# Redesigning a minibinder against a DUF982 protein

The starting design is a 65-residue minibinder that lays two helices against a largely helical site on a DUF982 domain-containing protein from Pseudaminobacter soli. All structures and binding effects here are computed, not measured.

Target: MVSSFFDRPVVVQLGRIDRDRVVVGVREAAQFLLYDWPQDSPARQAAMRACLAAIKGEVSTSAARDAFVAAAREARIYLGE

Starting design: MSELEELERSVSNIRYILIGLAIIVVEEIAKGGSEEARRILEILDDKIDATERILEIIRRLRREQ

The predicted pose of the binder on its target:
Amino acid sequence: MVSSFFDRPVVVQLGRIDRDRVVVGVREAAQFLLYDWPQDSPARQAAMRACLAAIKGEVSTSAARDAFVAAAREARIYLGE
Amino acid sequence: MSELEELERSVSNIRYILIGLAIIVVEEIAKGGSEEARRILEILDDKIDATERILEIIRRLRREQ
């Protein structure tokens, strides 16, 4: 099990220009949280924990997606989908 | 900053680092990881759980402060 796909992708902003990233699964979400996140926060950390748990099969990919979306909204980088 | 607030921040930083390392190790296991990588993940899981229990205690104490 290399990665777990979301039921629907999450589109997030990458940087301050008109660019986006389409995040299609838990592994990609974890990488974005780890390397491309604009600012650390409790919501970012919660999303990282949820993604790790989902990769290990301890929670659903839907739970990880919800945590990722919540963190993206808090960071003001959530674009949709 | 209170001593409890400083302690919470310090333990939260440790937990954050452990979670980040665990994500990296899980990816290496997916690429064809070794028995050592799996053992490292187990250690990281144990330490993450421990920091989470410590944070729960600190947060309760801060609410009572």
């Amino acid at each position: 099990m290399v990665s777990s796909f979301f039921d629907r992708p999450v589109v997030v902003q990458l940087g301050r220009i008109d660019r986006d990233r389409v995040v299609v699964g838990v592994r990609e979400a974890a990488q974005f949280l780890l390397y491309d996140w604009p600012q650390d926060s409790p919501a970012r950390q919660a999303a990282m924990r949820a993604c790790l748990a989902a990769i290990k099969g301890e929670v659903s990919t839907s739970a990880a997606r919800d945590a990722f979306v919540a963190a993206a909204r808090e960071a003001r980088i959530y674009l949709g989908e | 900053m209170s001593e409890l607030e400083e302690l919470e921040r310090s333990v939260s930083n440790i937990r954050y680092i452990l979670i980040g390392l665990a994500i990296i190790v899980v990816e290496e296991i997916a690429k064809g990881g070794s028995e050592e990588a799996r053992r490292i993940l187990e250690i990281l899981d144990d330490k993450i759980d421990a920091t989470e229990r410590i944070l729960e205690i600190i947060r309760r104490l801060r609410r009572e402060q």

On the binder's first helix, Y16, I19, A22, I23 and V26 cover a patch that includes target L34, M48, L52 and I55, while E27 pairs with target R27. On the second, D45 and E52 form salt bridges with target K56 and R49. Each trial alters the template, the best design so far. Substitutions always refer to the binder.

## Trial 1: I19F, E27V

Problem: I19 rests on target M48 and R49, and E27 pairs with target R27. Would swapping in I19F and E27V upgrade predicted binding?

Solution: Yes, and this becomes the template. F19 also reaches target L52, while V27 trades the salt bridge for nonpolar contact with target V2 and R27. The larger ring may cover the hydrophobic patch better, though neither substitution is tested alone.

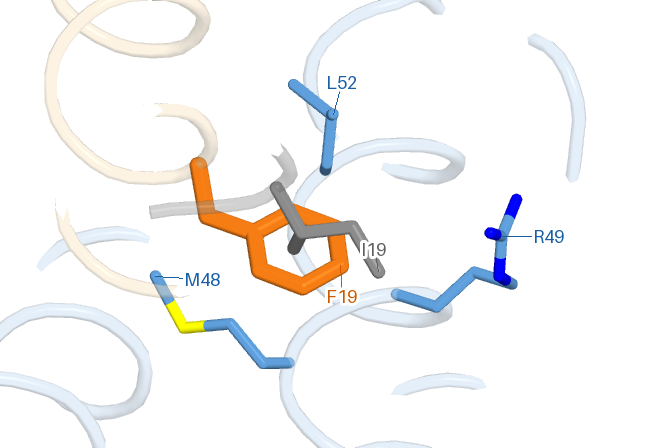
I19F beside target M48, R49 and L52, with the old side chain gray, the new one orange and target residues blue. The close-ups each come from a single predicted structure, whose polar contacts are dashed; a bond that most other predictions lack is treated as absent in the text.

## Trial 2: A22I, I23A, L41I, D49F

Problem: A22, I23, L41 and D49 meet target L52, I55, K56 and R49, respectively. Do A22I, I23A, L41I and D49F leave predicted affinity intact?

Solution: No, it drops sharply, and no reliable binding arrangement emerges. Crowding at binder position 22, a gap at 23 or the lost salt bridge could each contribute.

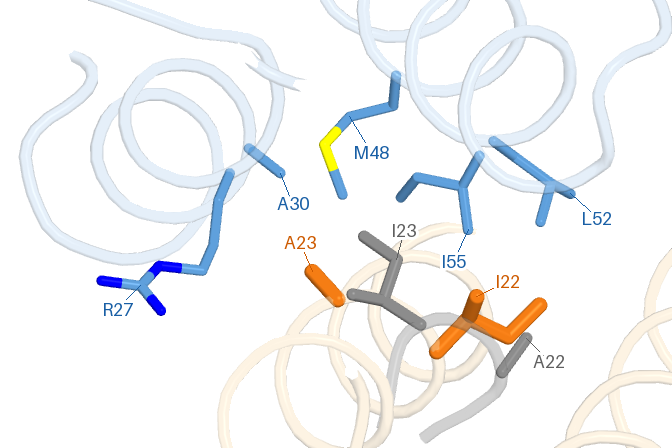
I23A and A22I near target A30, M48, L52 and I55.

## Trial 3: F19G, E52I

Problem: F19 covers target M48, R49 and L52, and E52 pairs with target R49. Would the F19G, E52I variant be preferred over the template?

Solution: No, the template is predicted to bind far better, and the variant's placement is uncertain. Glycine removes the ring and may loosen the helix, while isoleucine cannot pair with arginine.

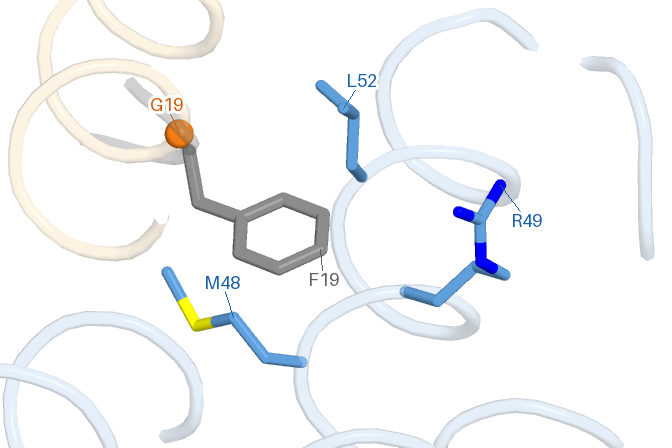
F19G, overlaid on the earlier pose, with target M48, R49 and L52.

## Trial 4: Y16N

Problem: Y16 contacts target L34, R44 and M48 and hydrogen-bonds to target D40 and the Q45 backbone. How does Y16N alter recognition?

Solution: Predicted recognition improves, so N16 is kept. It touches only target L34, but binder R15 moves away from target R49 and pairs with target D40, albeit near target R44. Removing the bulky ring may allow that better charge arrangement.

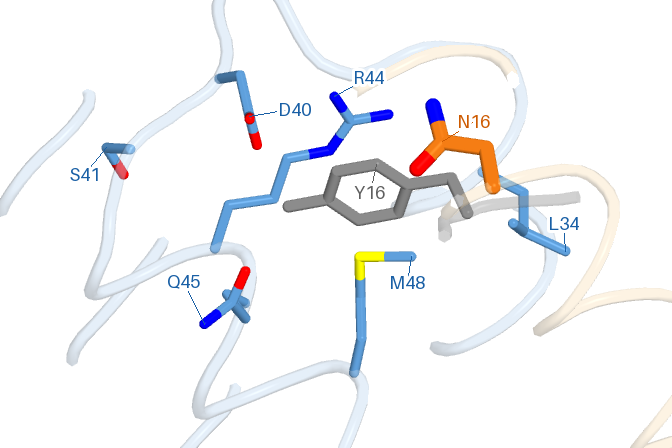
Y16N among target L34, D40, R44, Q45 and M48.

## Trial 5: R15D, G20Y, E52Q, L55A

Problem: R15 and E52 pair with target D40 and R49. G20 grazes target L34, and L55 grazes target D40 and Q45. Would R15D, G20Y, E52Q and L55A be an upgrade?

Solution: No, a large predicted downgrade, without a dependable pose. Two salt bridges are stripped away, and tyrosine may not fit where glycine sat.

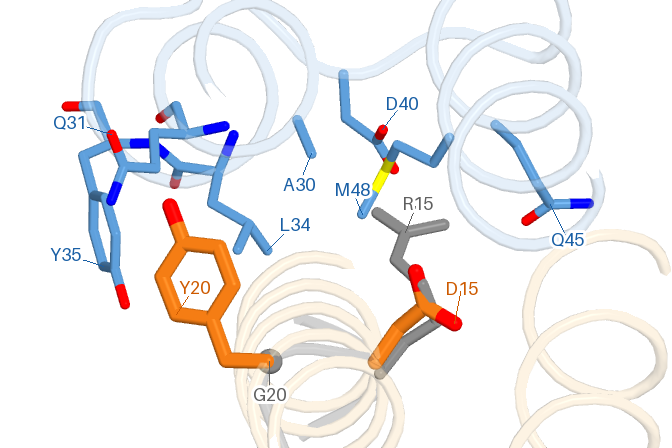
R15D and G20Y, overlaid on the earlier pose, near target L34, D40 and Q45.

## Trial 6: G20E, I23L

Problem: G20 lightly brushes target L34, and I23 leans on target I55. Does expected affinity survive G20E and I23L?

Solution: No, it falls. E20 pairs with target R44 and L23 finds broad hydrophobic contact, but the binder shifts, and its S12 and R15 release target D40. The new contacts apparently do not repay that loss.

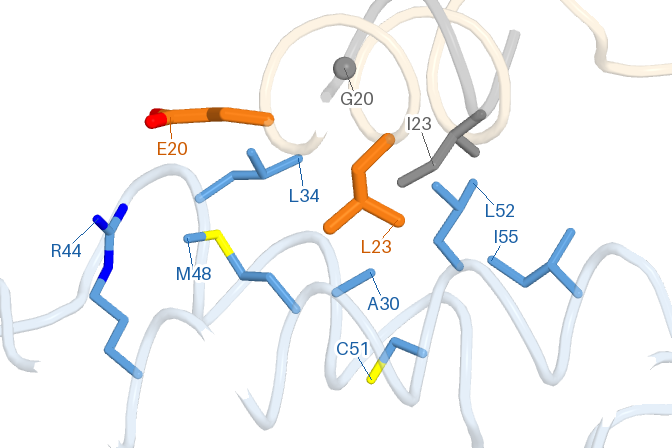
I23L and G20E with target L34, R44, M48 and L52.

## Trial 7: I23L, V26L

Problem: I23 and V26 both touch target I55, and V26 also meets target K56. Would I23L with V26L be preferred for engaging the target?

Solution: Yes, it is predicted to bind better and becomes the template. L26 keeps the same partners, while L23 and F19 settle against target A30, F19 leaving target L52. Leucine may fit better and favors helices. Since I23L appears in both trials, G20E is the likelier culprit in trial 6.

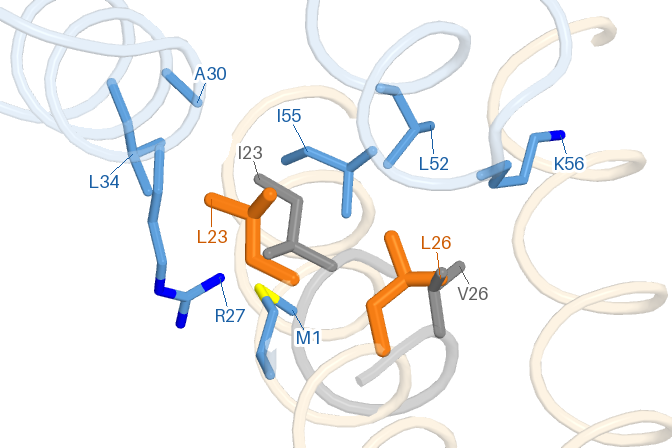
I23L and V26L near target A30, L52, I55 and K56.

## Trial 8: R15E, R59K

Problem: R15 and R59 both pair with target D40, and R59 also touches target P42. How do R15E and R59K alter recognition?

Solution: Modelled recognition worsens greatly. The binder moves, E15 pairs with target R49, and K59 finds no stable partner. Losing both bridges to target D40 probably unmoors this end.

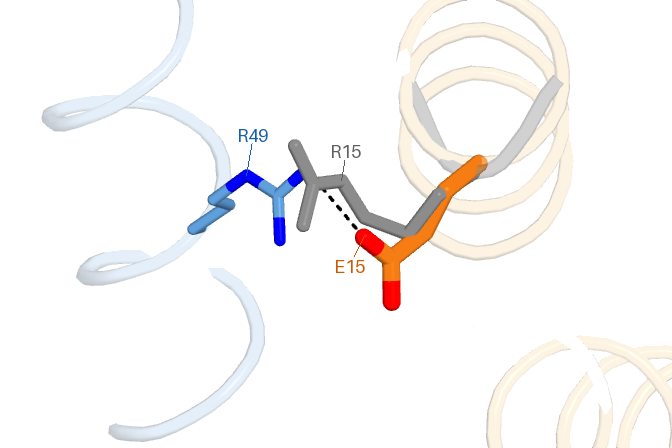
R15E beside target R49, with the old binder overlaid on the new pose.

## Trial 9: I48M, R59W, L61M, R62K

Problem: I48 skims target R49 and L52, R59 meets target D40 and P42, and L61 and R62 make no lasting contact. Would I48M, R59W, L61M and R62K upgrade binding?

Solution: Yes, by prediction, and all four are carried forward. Binder M48 nestles against target R49 and L52, and W59 covers target D40, S41, P42 and Q45. These two plausibly supply the gain, since M61 and K62 remain unengaged.

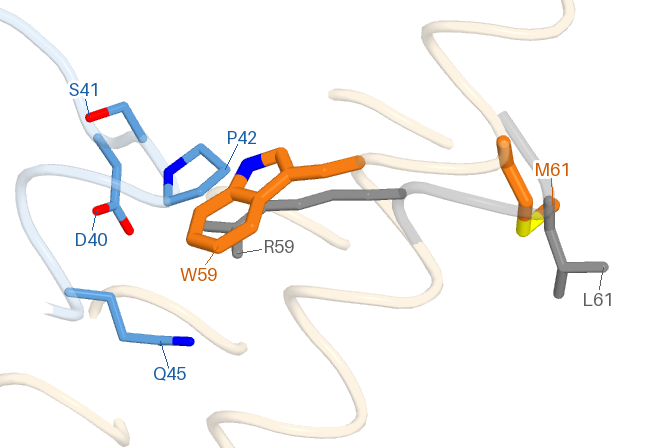
R59W and L61M, with target D40, S41, P42 and Q45.

## Trial 10: R15W, L26D

Problem: R15 pairs with target D40, and L26 lies against target I55 and K56. Do R15W and L26D leave affinity intact?

Solution: No, predicted affinity plunges. W15 lies on target Q45, M48 and R49, and D26 turns to target R27. Binder F19 and L23 lose target L52, suggesting weakened hydrophobic packing on top of the lost bridge.

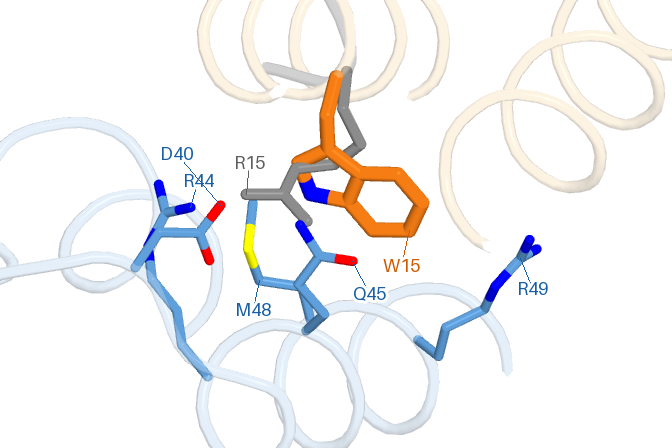
R15W amid target D40, Q45, M48 and R49.

## Trial 11: R15D

Problem: Besides pairing with target D40, R15 hydrogen-bonds to target Q45 and touches target M48. Would R15D alone be preferred over the template?

Solution: No, the template binds better in the prediction. D15 keeps the hydrogen bond and pairs with target R49, but binder D45 loses its bridge to that arginine. The extra acid seemingly competes for an occupied partner while abandoning target D40.

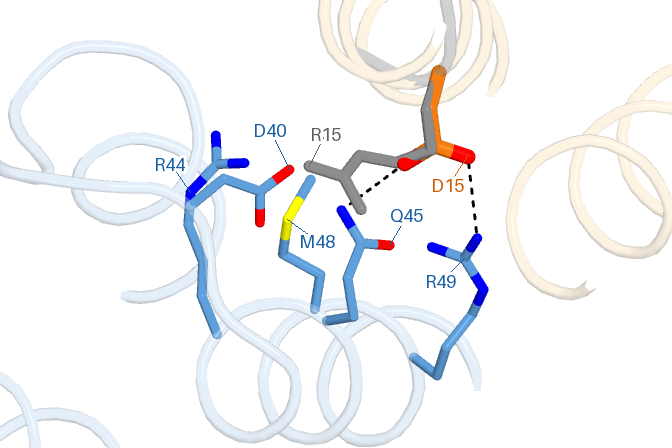
R15D with target D40, Q45, M48 and R49.

## Trial 12: D45W, W59N

Problem: D45 bridges target R49 and K56, and W59 covers the target loop around P42. How do D45W and W59N alter recognition?

Solution: Predicted recognition is much worse, with no trustworthy pose. The second helix probably suffers from losing a charged anchor and a broad ring contact together.

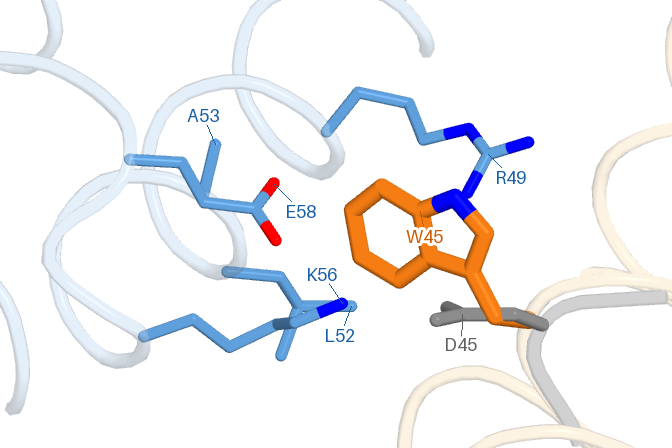
D45W near target R49, L52 and K56.

## Trial 13: S12E, A30L, L41M, E52R

Problem: S12 hydrogen-bonds to target D40, binder A30 touches target M1, L41 grazes target K56, and E52 pairs with target R49. Would S12E, A30L, L41M and E52R be an upgrade?

Solution: No, a steep computed downgrade. The binder shifts, and of the new residues only L30 holds a contact, with target I55. E12 and R52 each put a like charge where a partner was, so repulsion is plausible.

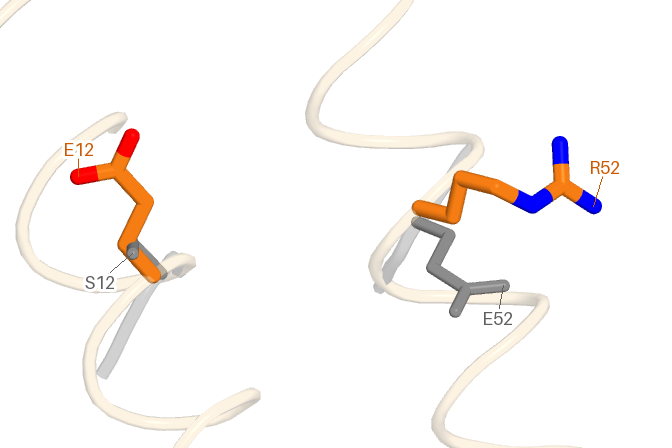
E52R and S12E, with the old binder overlaid on the new pose and no target residue close enough to draw.

## Trial 14: S12L, F19L

Problem: S12 hydrogen-bonds to target D40, and F19 spans target A30, L34, M48 and L52. Is affinity preserved with S12L and F19L?

Solution: No, it is predicted to fall heavily. L12 makes no stable contact, L19 slides toward target Q45 and R49, and binder R15 loses target D40. The hydroxyl, the ring or both may hold the helix in register.

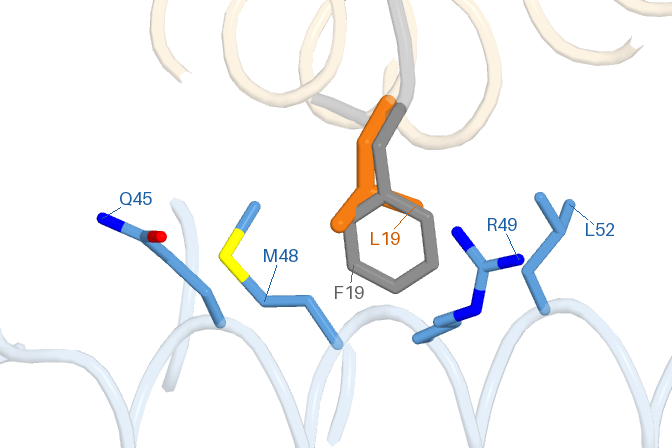
F19L near target Q45, M48, R49 and L52, with the old binder overlaid on the new pose.

## Trial 15: F19I, L26V, V27E, W59R

Problem: F19 and L26 cover the hydrophobic patch, V27 brushes target R27, and W59 covers target P42. Would F19I, L26V, V27E and W59R be preferred?

Solution: No, the template is predicted to bind far better. E27 regains its bridge to target R27, but the pose moves, I19 misses target A30 and L34, and R59 goes unpartnered. One bridge apparently cannot replace that packing.

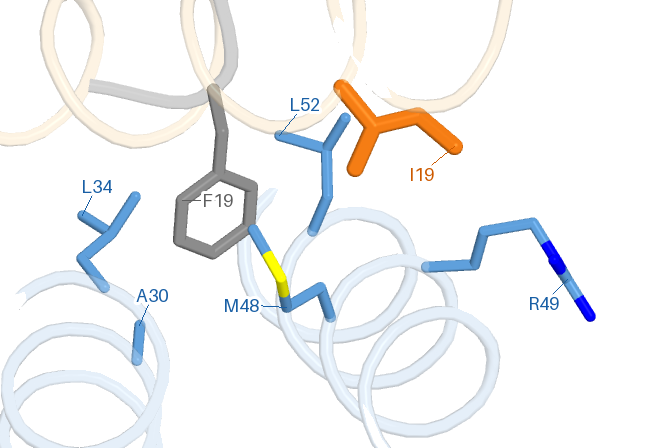
F19I with target A30, L34, M48 and L52.

## Trial 16: A30V

Problem: Binder A30 touches target M1. How does A30V alter recognition?

Solution: Predicted recognition is essentially unchanged, so the template stays. V30 only grazes target I55, suggesting that this peripheral position tolerates a little more bulk.

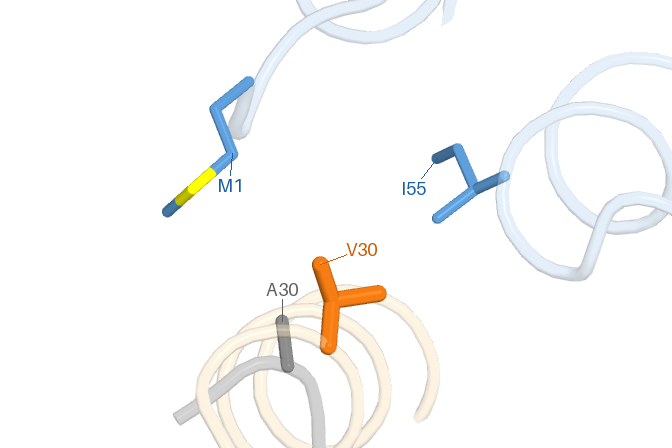
A30V near target M1 and I55.

## Trial 17: L26F, D45E

Problem: L26 contacts target I55 and K56, and D45 pairs with target R49 and K56. Would L26F and D45E be an upgrade?

Solution: No, the prediction is more of a wash, and the template stays. Both new residues keep the same partners, probably because their chemistry is conserved, although binder F19 and L23 lose target L52.

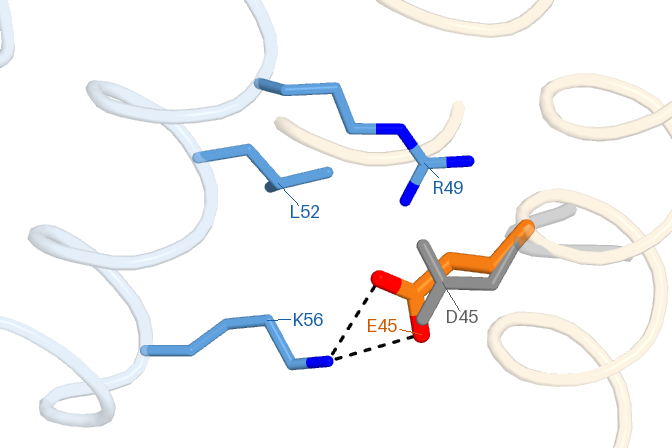
D45E with target R49, L52 and K56.

## What the target wants

The best design comes from trial 9 and carries the substitutions of trials 1, 4, 7 and 9. It is predicted to bind far better than the start, with a confidently modelled interface.

Final design: MSELEELERSVSNIRNILFGLALIVLVEIAKGGSEEARRILEILDDKMDATERILEIIWRMKREQ

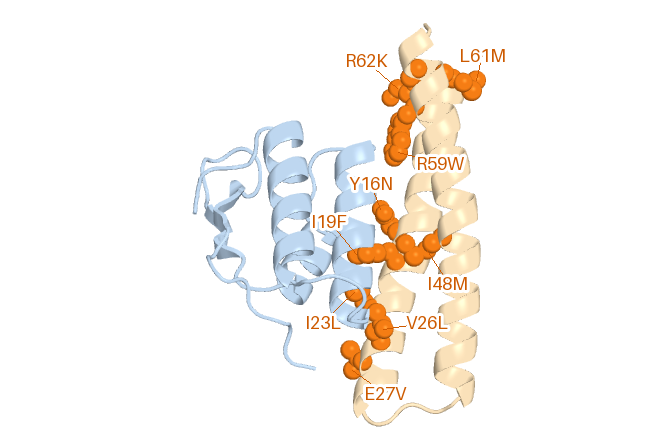
The final complex, with the target pale blue, the binder pale orange and side chains that differ from the start as orange spheres.

The predictions favor hydrophobic cover of target A30, L34, L52 and I55 by binder F19, L23 and L26, with binder M48 alongside and W59 over the target loop. They favor acids at binder positions 45, 49 and 52 facing target R49, the first also reaching target K56. Near target D40, they favor binder S12 and R15, with asparagine over tyrosine at 16.

They disfavor an acid at binder position 15. With less certainty, since these changes came in groups, they also disfavor shrinking F19, enlarging G20, removing the second helix's acids, or gaining a salt bridge at the cost of hydrophobic packing or the hold on target D40.